Editing a nanobody against archaeal NusA

The target was the probable transcription termination protein NusA from Archaea: MATATYDTEMIRTLSMFESLTDVEARDCMMKEDEAYFIVPEGKAGMAIGKGGKVVKKVQNQLGKNVKIFEYKDNLGAFVNNLVSVDIRSLDIQDTEDGKTVEINVSNDNKGQLVGRDGENIDSIRDILKRTHNVNEVTVK

The starting nanobody, with residues numbered sequentially along the chain, was: EVKLVESGGGLVQPGGSLRLSCAASGSVSGILGYGWYRQTPGKQRDLVADIWLGGKTNYGDSVKGRFTISRDNTKNTVYLQMNSLKPEDTAVYYCYGLNGYLDGYWGQGTQVTVSS

Predicted starting complex, target first:
């Protein structure tokens, strides 16, 4: 069976994260100015540490702003973890190829959810594809 | 935007108790944890206690054993039970929340005064 192939930077990043935090992250995503880490449920507090001291070490090592989200097996709960704005409703549909997610937010919150040039919603799409086989994420 | 509103502060005698409440509203999805900080004039805010989604708690050394932080997820409310209060606990107490983006949110503060 072919295992998921992580590039060298991803493997090194996950190892560094565990070394600094004592938390084995499930996944990470590196962006120009930011790094996302998906941690096991209940482990975000350990990764952040008392007064934020542990996560500051990670940010200093990477030279990037860090974002930390707890994994949830329930897709709706995980979407709620990934989104920083209030969600009016979620519509999750099963399809033959996977799942679709429609995220309903107020007009005032759409910009924050989508992000500059769609960068935030694209990160959410990439994460949800890997974690829950979500093939489509839309914002209404 | 997350809004945090503290209540429950006041004047109490040494050895007394108070319970602080912090009600969270607005964009509360994705909050990883809440905490209480306190500040005396001319000093930085110090961590009193925090509580994370997984139930992990931390306490400042000077309050451990006397204070208890708890959370009611259904009400989006965080509590700080303060027992065996001392004059050194006199401060403005602030509620704090942190989301996965590491955005921090602060309440307006509530005064606690421990004096005979």
């Amino acid at each position: 069976m072919a295992t998921a192939t992580y590039d060298t930077e991803m493997i090194r990043t996950l190892s560094m994260f565990e070394s600094l935090t004592d938390v084995e992250a499930r996944d990470c995503m590196m962006k120009e100015d930011e790094a996302y880490f998906i941690v096991p449920e209940g482990k975000a507090g350990m990764a952040i540490g008392k007064g934020g001291k542990v996560v500051k070490k990670v940010q200093n090592q990477l030279g990037k702003n860090v974002k930390i989200f707890e994994y949830k097996d329930n897709l709706g709960a995980f979407v709620n973890n990934l989104v920083s704005v209030d969600i009016r409703s979620l519509d999750i549909q099963d399809t033959e190829d996977g799942k679709t997610v429609e995220i309903n937010v107020s007009n005032d919150n759409k910009g924050q959810l989508v992000g500059r040039d769609g960068e935030n919603i694209d990160s959410i799409r990439d994460i949800l594809k890997r974690t829950h086989n979500v093939n489509e994420v839309t914002v209404k | 935007e997350v809004k945090l509103v503290e209540s429950g502060g006041g004047l109490v005698q040494p050895g007394g108790s108070l319970r602080l409440s912090c009600a969270a509203s607005g964009s509360v999805s994705g909050i990883l944890g809440y905490g209480w900080y306190r500040q005396t004039p001319g000093k930085q805010r110090d961590l009193v206690a925090d509580i994370w989604l997984g139930g992990k708690t931390n306490y400042g050394d000077s309050v451990k054993g006397r204070f208890t932080i708890s959370r009611d997820n259904t009400k989006n409310t965080v509590y700080l039970q303060m027992n065996s209060l001392k004059p050194e606990d006199t401060a403005v107490y602030y509620c704090y929340g942190l989301n996965g983006y590491l955005d921090g949110y602060w309440g307006q503060g509530t005064q606690v005064t421990v004096s005979s």

All structures and binding outcomes below were predicted from modeled complexes, and none was measured.

Design 1. The edit L102S put a small polar side chain in the binder's CDR3, where Leu102 had rested against the target's Val55 and Val66. According to the prediction, the variant bound far worse than the starting nanobody, which remained the baseline, the best design so far. It had no reliable pose, suggesting that the two valines needed a nonpolar partner.

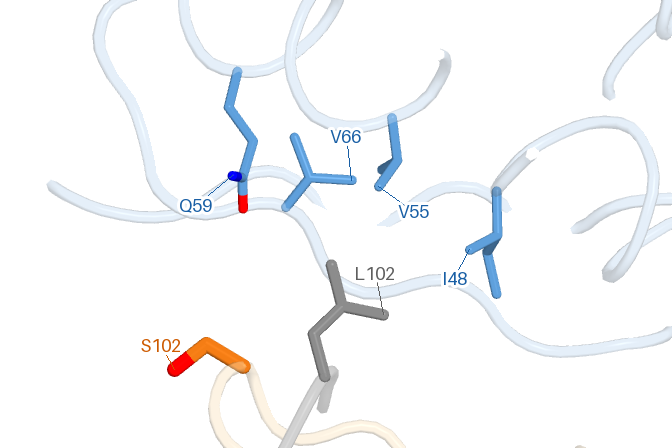
L102S laid onto the baseline pose, with the old side chain gray, the new one orange, and target residues Ile48, Val55, Gln59 and Val66 blue. Dashes in these pictures mark polar contacts in a single prediction; the text goes by what most predictions agree on, which may be fewer bonds.

Design 2. L98R replaced the CDR3 leucine that lay against the target's Ile48. For the modeled complex, this was a strongly affinity-reducing change, and it was dropped. The binder could not be placed with confidence, perhaps because a charged group was a poor match for the hydrocarbon side chain of isoleucine.

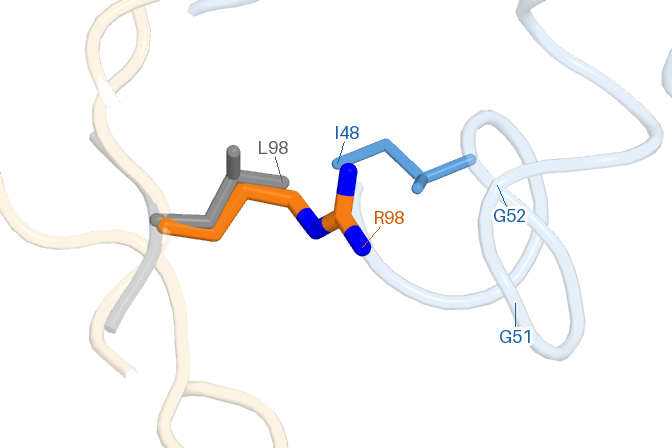
L98R laid onto the baseline pose, with target residues Ile48, Gly51 and Gly52.

Design 3. L32F introduced an aromatic ring in CDR1, where Leu32 had contacted the target's Ala44. According to the prediction, it made the binder far worse at holding the target, so leucine stayed. No convincing complex emerged. Both side chains are hydrophobic, so the likely problem was the ring's size or shape.

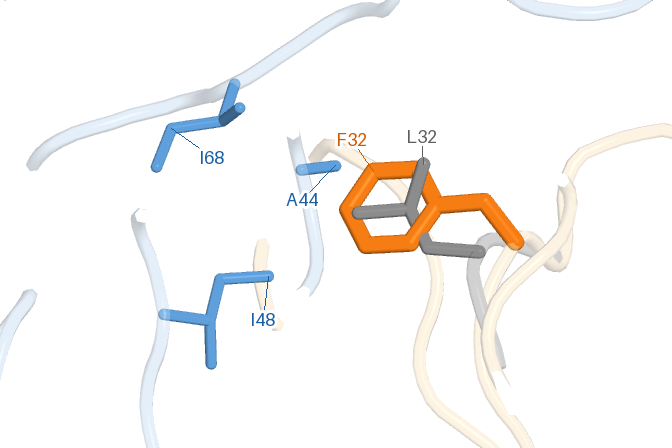
L32F with target residues Ala44, Ile48 and Ile68.

Design 4. G30P altered a CDR1 glycine that only grazed the target's Asn80, Asn81 and Val83. The prediction was that binding would probably be severely compromised, and the edit was set aside. The pose became uncertain. Glycine allows backbone angles that proline forbids, so the loop may have lost a shape it needed.

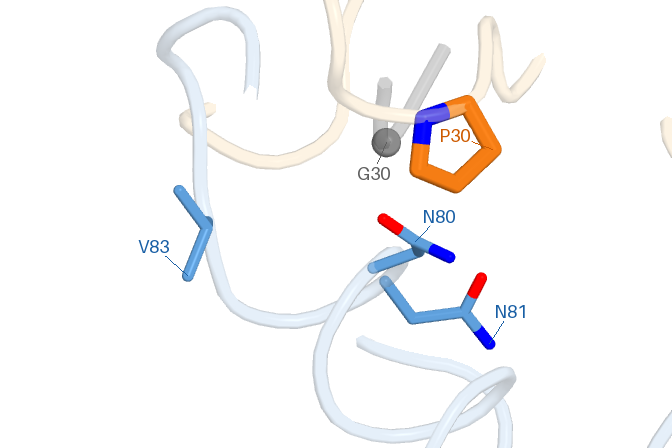
G30P laid onto the baseline pose, with target residues Asn80, Asn81 and Val83.

Design 5. Y101V shortened a CDR3 tyrosine that lay against the target's Lys67, Phe69, Leu82 and Ser84 and hydrogen-bonded to Asn120 and the Leu82 backbone. In simulations, the variant bound far less favorably than the baseline and was discarded. No dependable pose was found. Valine presumably lacked the reach to cover this surface, and it had no hydroxyl to offer.

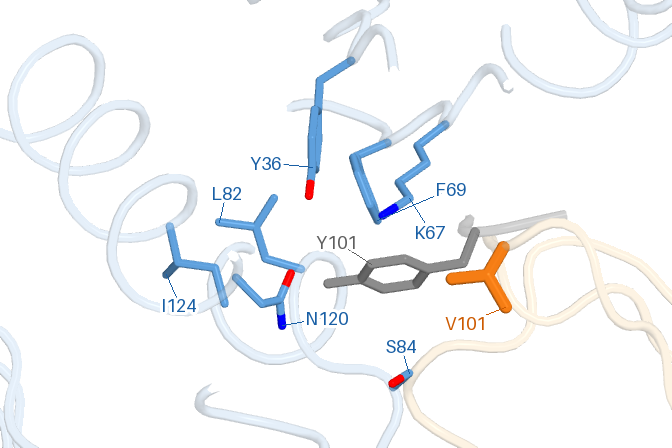
Y101V laid onto the baseline pose, with target residues including Lys67, Phe69, Leu82, Ser84 and Asn120.

Design 6. K56Y exchanged a CDR2 lysine that touched the target's Met46. The variant was predicted to bind better and became the baseline. Tyr56 covered Gly45 as well as Met46, while the binder's Leu102 gained contact with the target's Ile48. A flat ring probably suited this helical surface, where glycine leaves the backbone accessible, better than a flexible, charged chain did.

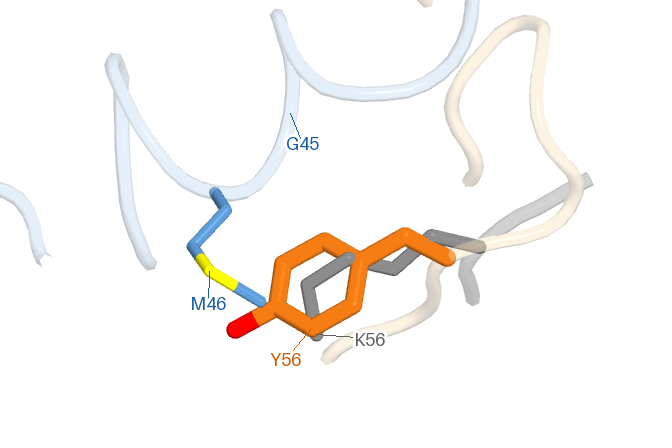
K56Y with target residues Gly45 and Met46.

Design 7. L32V trimmed the CDR1 leucine beside the target's Ala44. The computed effect was a large reduction in affinity, and the K56Y baseline stood. The variant had no trustworthy pose. With both a larger and a smaller hydrophobic residue faring badly, the site appeared to depend on leucine's particular length and branching.

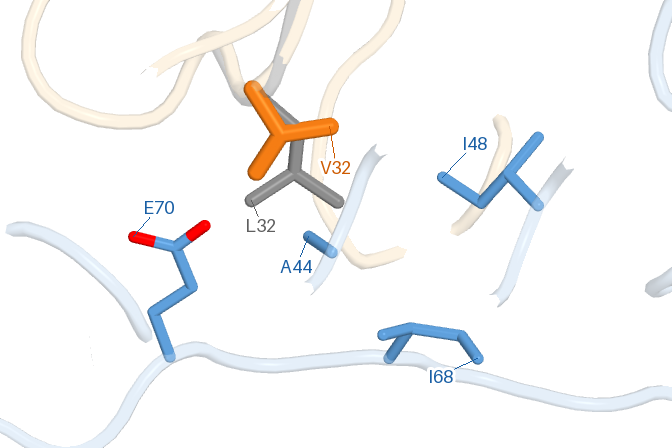
L32V with target residues Ala44, Ile48, Ile68 and Glu70.

Design 8. G104Q added a side chain at a CDR3 position with no lasting target contact. According to the prediction, it made the binder far better at holding the target, and it joined K56Y in the baseline. Gln104 made no stable contact either. Elsewhere, the binder's Ser27 lost a backbone hydrogen bond to the target's Asp86, and its Leu102 lost contact with Ile48. The contacts did not explain the gain, though an effect on loop conformation was possible.

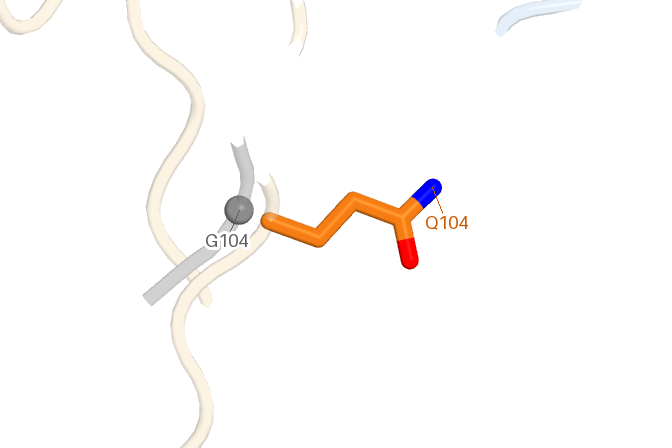
G104Q, with no target residue close enough to be drawn.

Design 9. Y101L put leucine in place of the CDR3 tyrosine spanning the target's Lys67, Phe69, Leu82, Ser84 and Asn120. Binding was expected to be greatly compromised, so tyrosine was kept. Leu101 still met Lys67 and Phe69 but lost the other packing and the hydrogen bonds. The binder's Leu102 also left Val66, although Ser27 regained its bond to Asp86. As with valine, hydrophobicity alone seemed unable to replace a long ring with a polar tip.

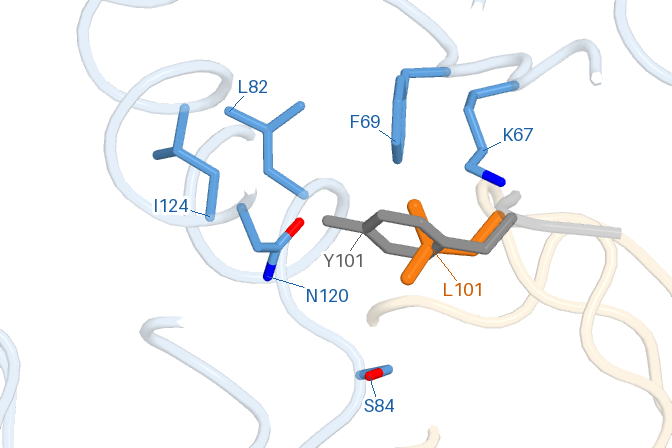
Y101L with target residues Lys67, Phe69, Leu82, Ser84, Asn120 and Ile124.

Design 10. S29F enlarged a CDR1 serine that lightly brushed the target's Asn80 and Val83. In simulations, the variant bound about as favorably as the baseline, which was retained. Phe29 only skimmed Asn80 and Asn81, and the backbone bond from the binder's Ser27 to Asp86 returned. The ring probably buried too little surface to matter.

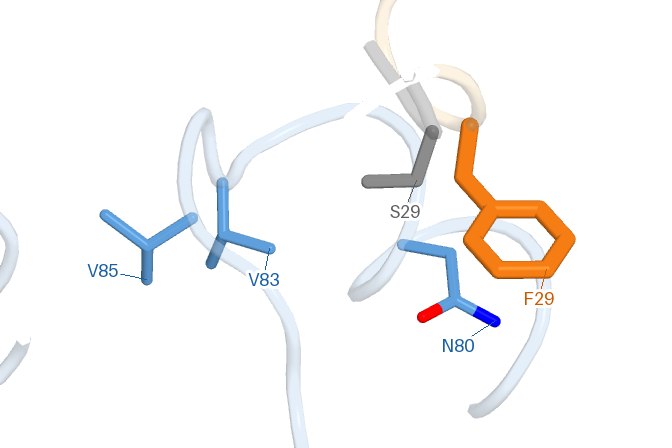
S29F with target residues Asn80, Val83 and Val85.

Design 11. L53T changed a CDR2 leucine that scarcely reached the target's Glu70. According to the prediction, the variant bound better, making K56Y/L53T/G104Q the baseline. Thr53 sat against Glu70 and hydrogen-bonded to it, while the binder's Ser27 gained both packing and a backbone hydrogen bond with the target's Asp86. A hydroxyl likely made a better neighbor for the glutamate's carboxylate than leucine's methyl groups had.

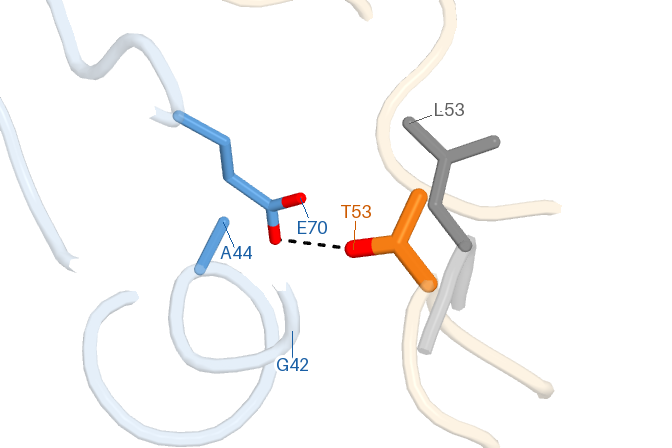
L53T with target residues Gly42, Ala44 and Glu70.

Design 12. T53H replaced the threonine that now touched and hydrogen-bonded to the target's Glu70. For the modeled complex, the change was roughly affinity-neutral, and threonine stayed. His53 preserved both interactions and also reached the target's Glu41. This suggested that a hydrogen-bonding partner for Glu70 mattered more than extra contact area.

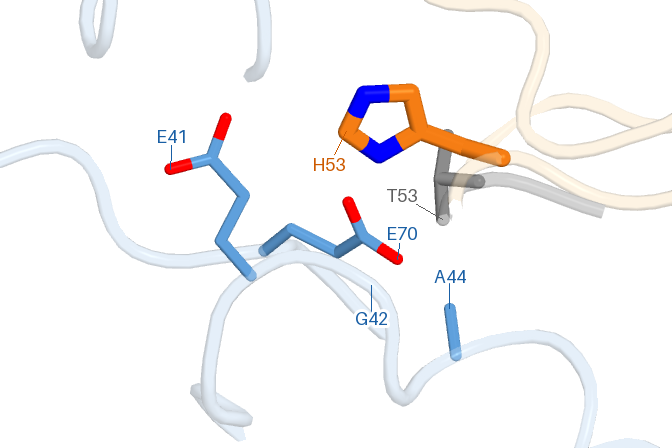
T53H with target residues Glu41, Gly42, Ala44 and Glu70.

Design 13. L32K brought a positive charge to the CDR1 position where leucine met the target's Ala44. It was predicted to make the binder far worse at holding the target and was not kept. The modeling gave no clear binding arrangement. Lysine probably matched neither the shape nor the nonpolar character of a site that had already disfavored phenylalanine and valine.

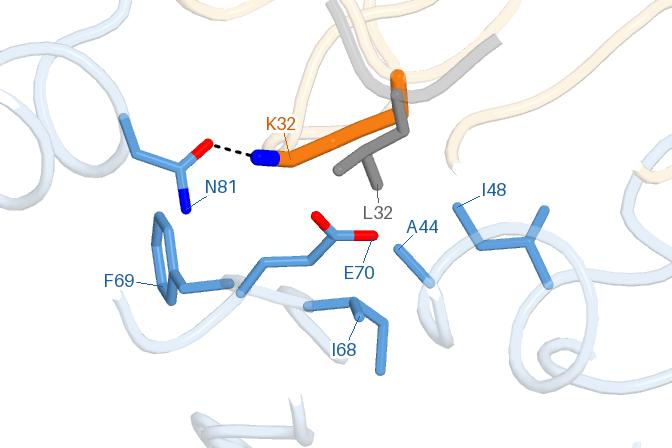
L32K with target residues including Ala44, Ile48, Ile68 and Glu70.

Design 14. L102W placed tryptophan where the CDR3 leucine lay on the target's Val55 and Val66. The prediction was that binding would probably be badly compromised, so the baseline held. Trp102 touched both valines, added Ile48 and hydrogen-bonded to the Val66 backbone, and the binder's Leu32 reached the target's Ile68. However, the binder's Leu98 and Ser27 lost their packing against Ile48 and Asp86, respectively. The bulky ring may have displaced its neighbors at a cost that its own contacts could not repay.

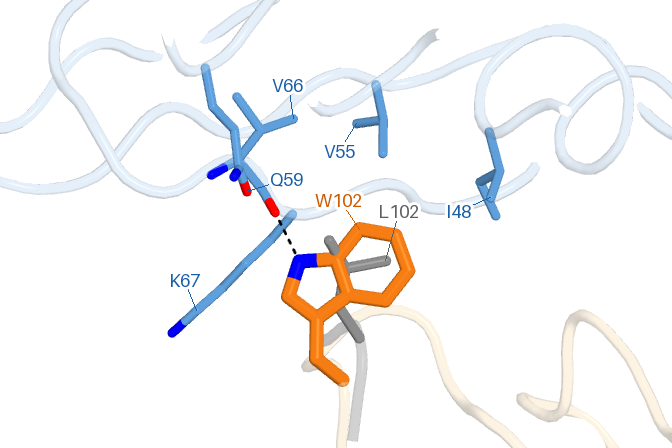
L102W with target residues Ile48, Val55, Gln59, Val66 and Lys67.

Design 15. S29G removed the side chain of the CDR1 serine, which in this baseline hydrogen-bonded to the backbone of the target's Asn80. In simulations, the variant bound about as favorably as the baseline, and serine remained. Gly29 lost the bond and made only glancing contact with Asn80 and Asn81. The bond was apparently worth little, perhaps because water could replace it.

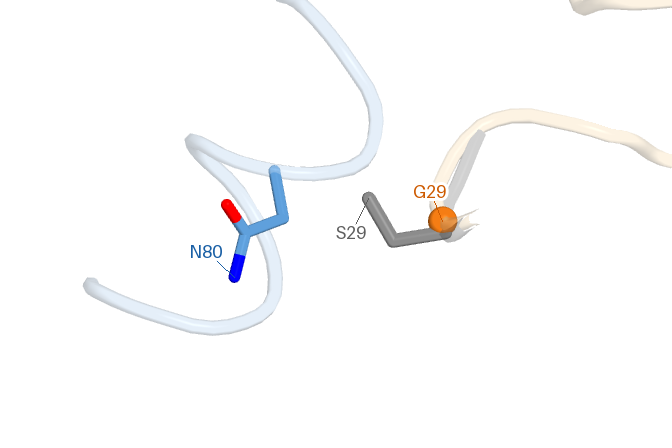
S29G with target residue Asn80.

Design 16. L98D substituted a short acidic residue for the CDR3 leucine against the target's Ile48. According to the prediction, the variant bound far worse than the baseline, and it was dropped. Asp98 had no persistent target contact, and the binder's Tyr101 lost its packing against the target's Ser84. Since both charges fared badly here, the loss of nonpolar contact with Ile48 was the likely common cause.

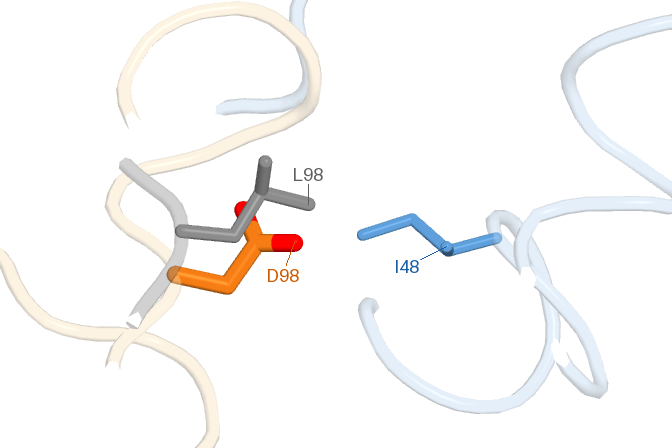
L98D with target residue Ile48.

The best design overall was L53T/K56Y/G104Q, which was predicted to bind far better than the starting nanobody and had a confidently modeled interface.

Its sequence was: EVKLVESGGGLVQPGGSLRLSCAASGSVSGILGYGWYRQTPGKQRDLVADIWTGGYTNYGDSVKGRFTISRDNTKNTVYLQMNSLKPEDTAVYYCYGLNGYLDQYWGQGTQVTVSS

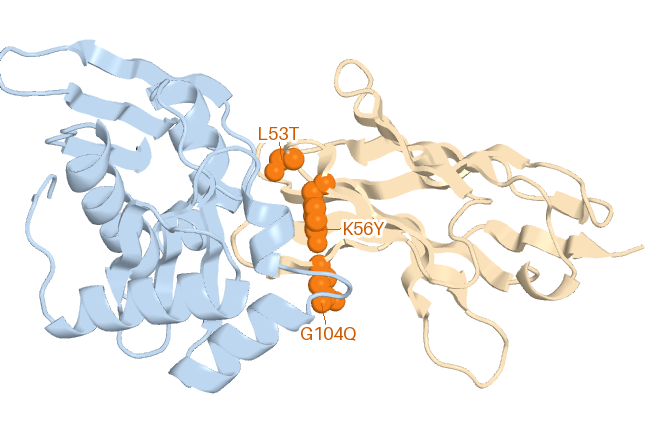
The whole final complex, with the target pale blue, the binder pale orange, and the side chains changed by L53T/K56Y/G104Q as orange spheres.

Against this target, the predictions favored closely fitted nonpolar contacts: the binder's Leu32 on the target's Ala44, Leu98 on Ile48, and Leu102 on Val55 and Val66. They also favored tyrosine at binder position 101, lying across Lys67, Phe69, Leu82 and Ser84 and hydrogen-bonding to the Leu82 backbone. In the final model, the binder's Gly100 paired with the backbone of the target's Ile68, and its Leu47, Asn58, Tyr59 and Asp61 engaged the target's Lys50, the last through a salt bridge. No edit tested those positions, or the binder's Ser27 beside Ser84, Val85 and Asp86.

Around this core, the predictions preferred an aromatic ring at binder position 56 over the target's Gly45 and Met46, a hydrogen-bonding side chain at 53 facing Glu70, and glutamine over glycine at 104, for reasons the contacts left open. Position 29 tolerated both a large side chain and none. The predictions argued against charge at 32 or 98, resizing the leucines at 32 or 102, aliphatic replacements for Tyr101, and proline in place of Gly30.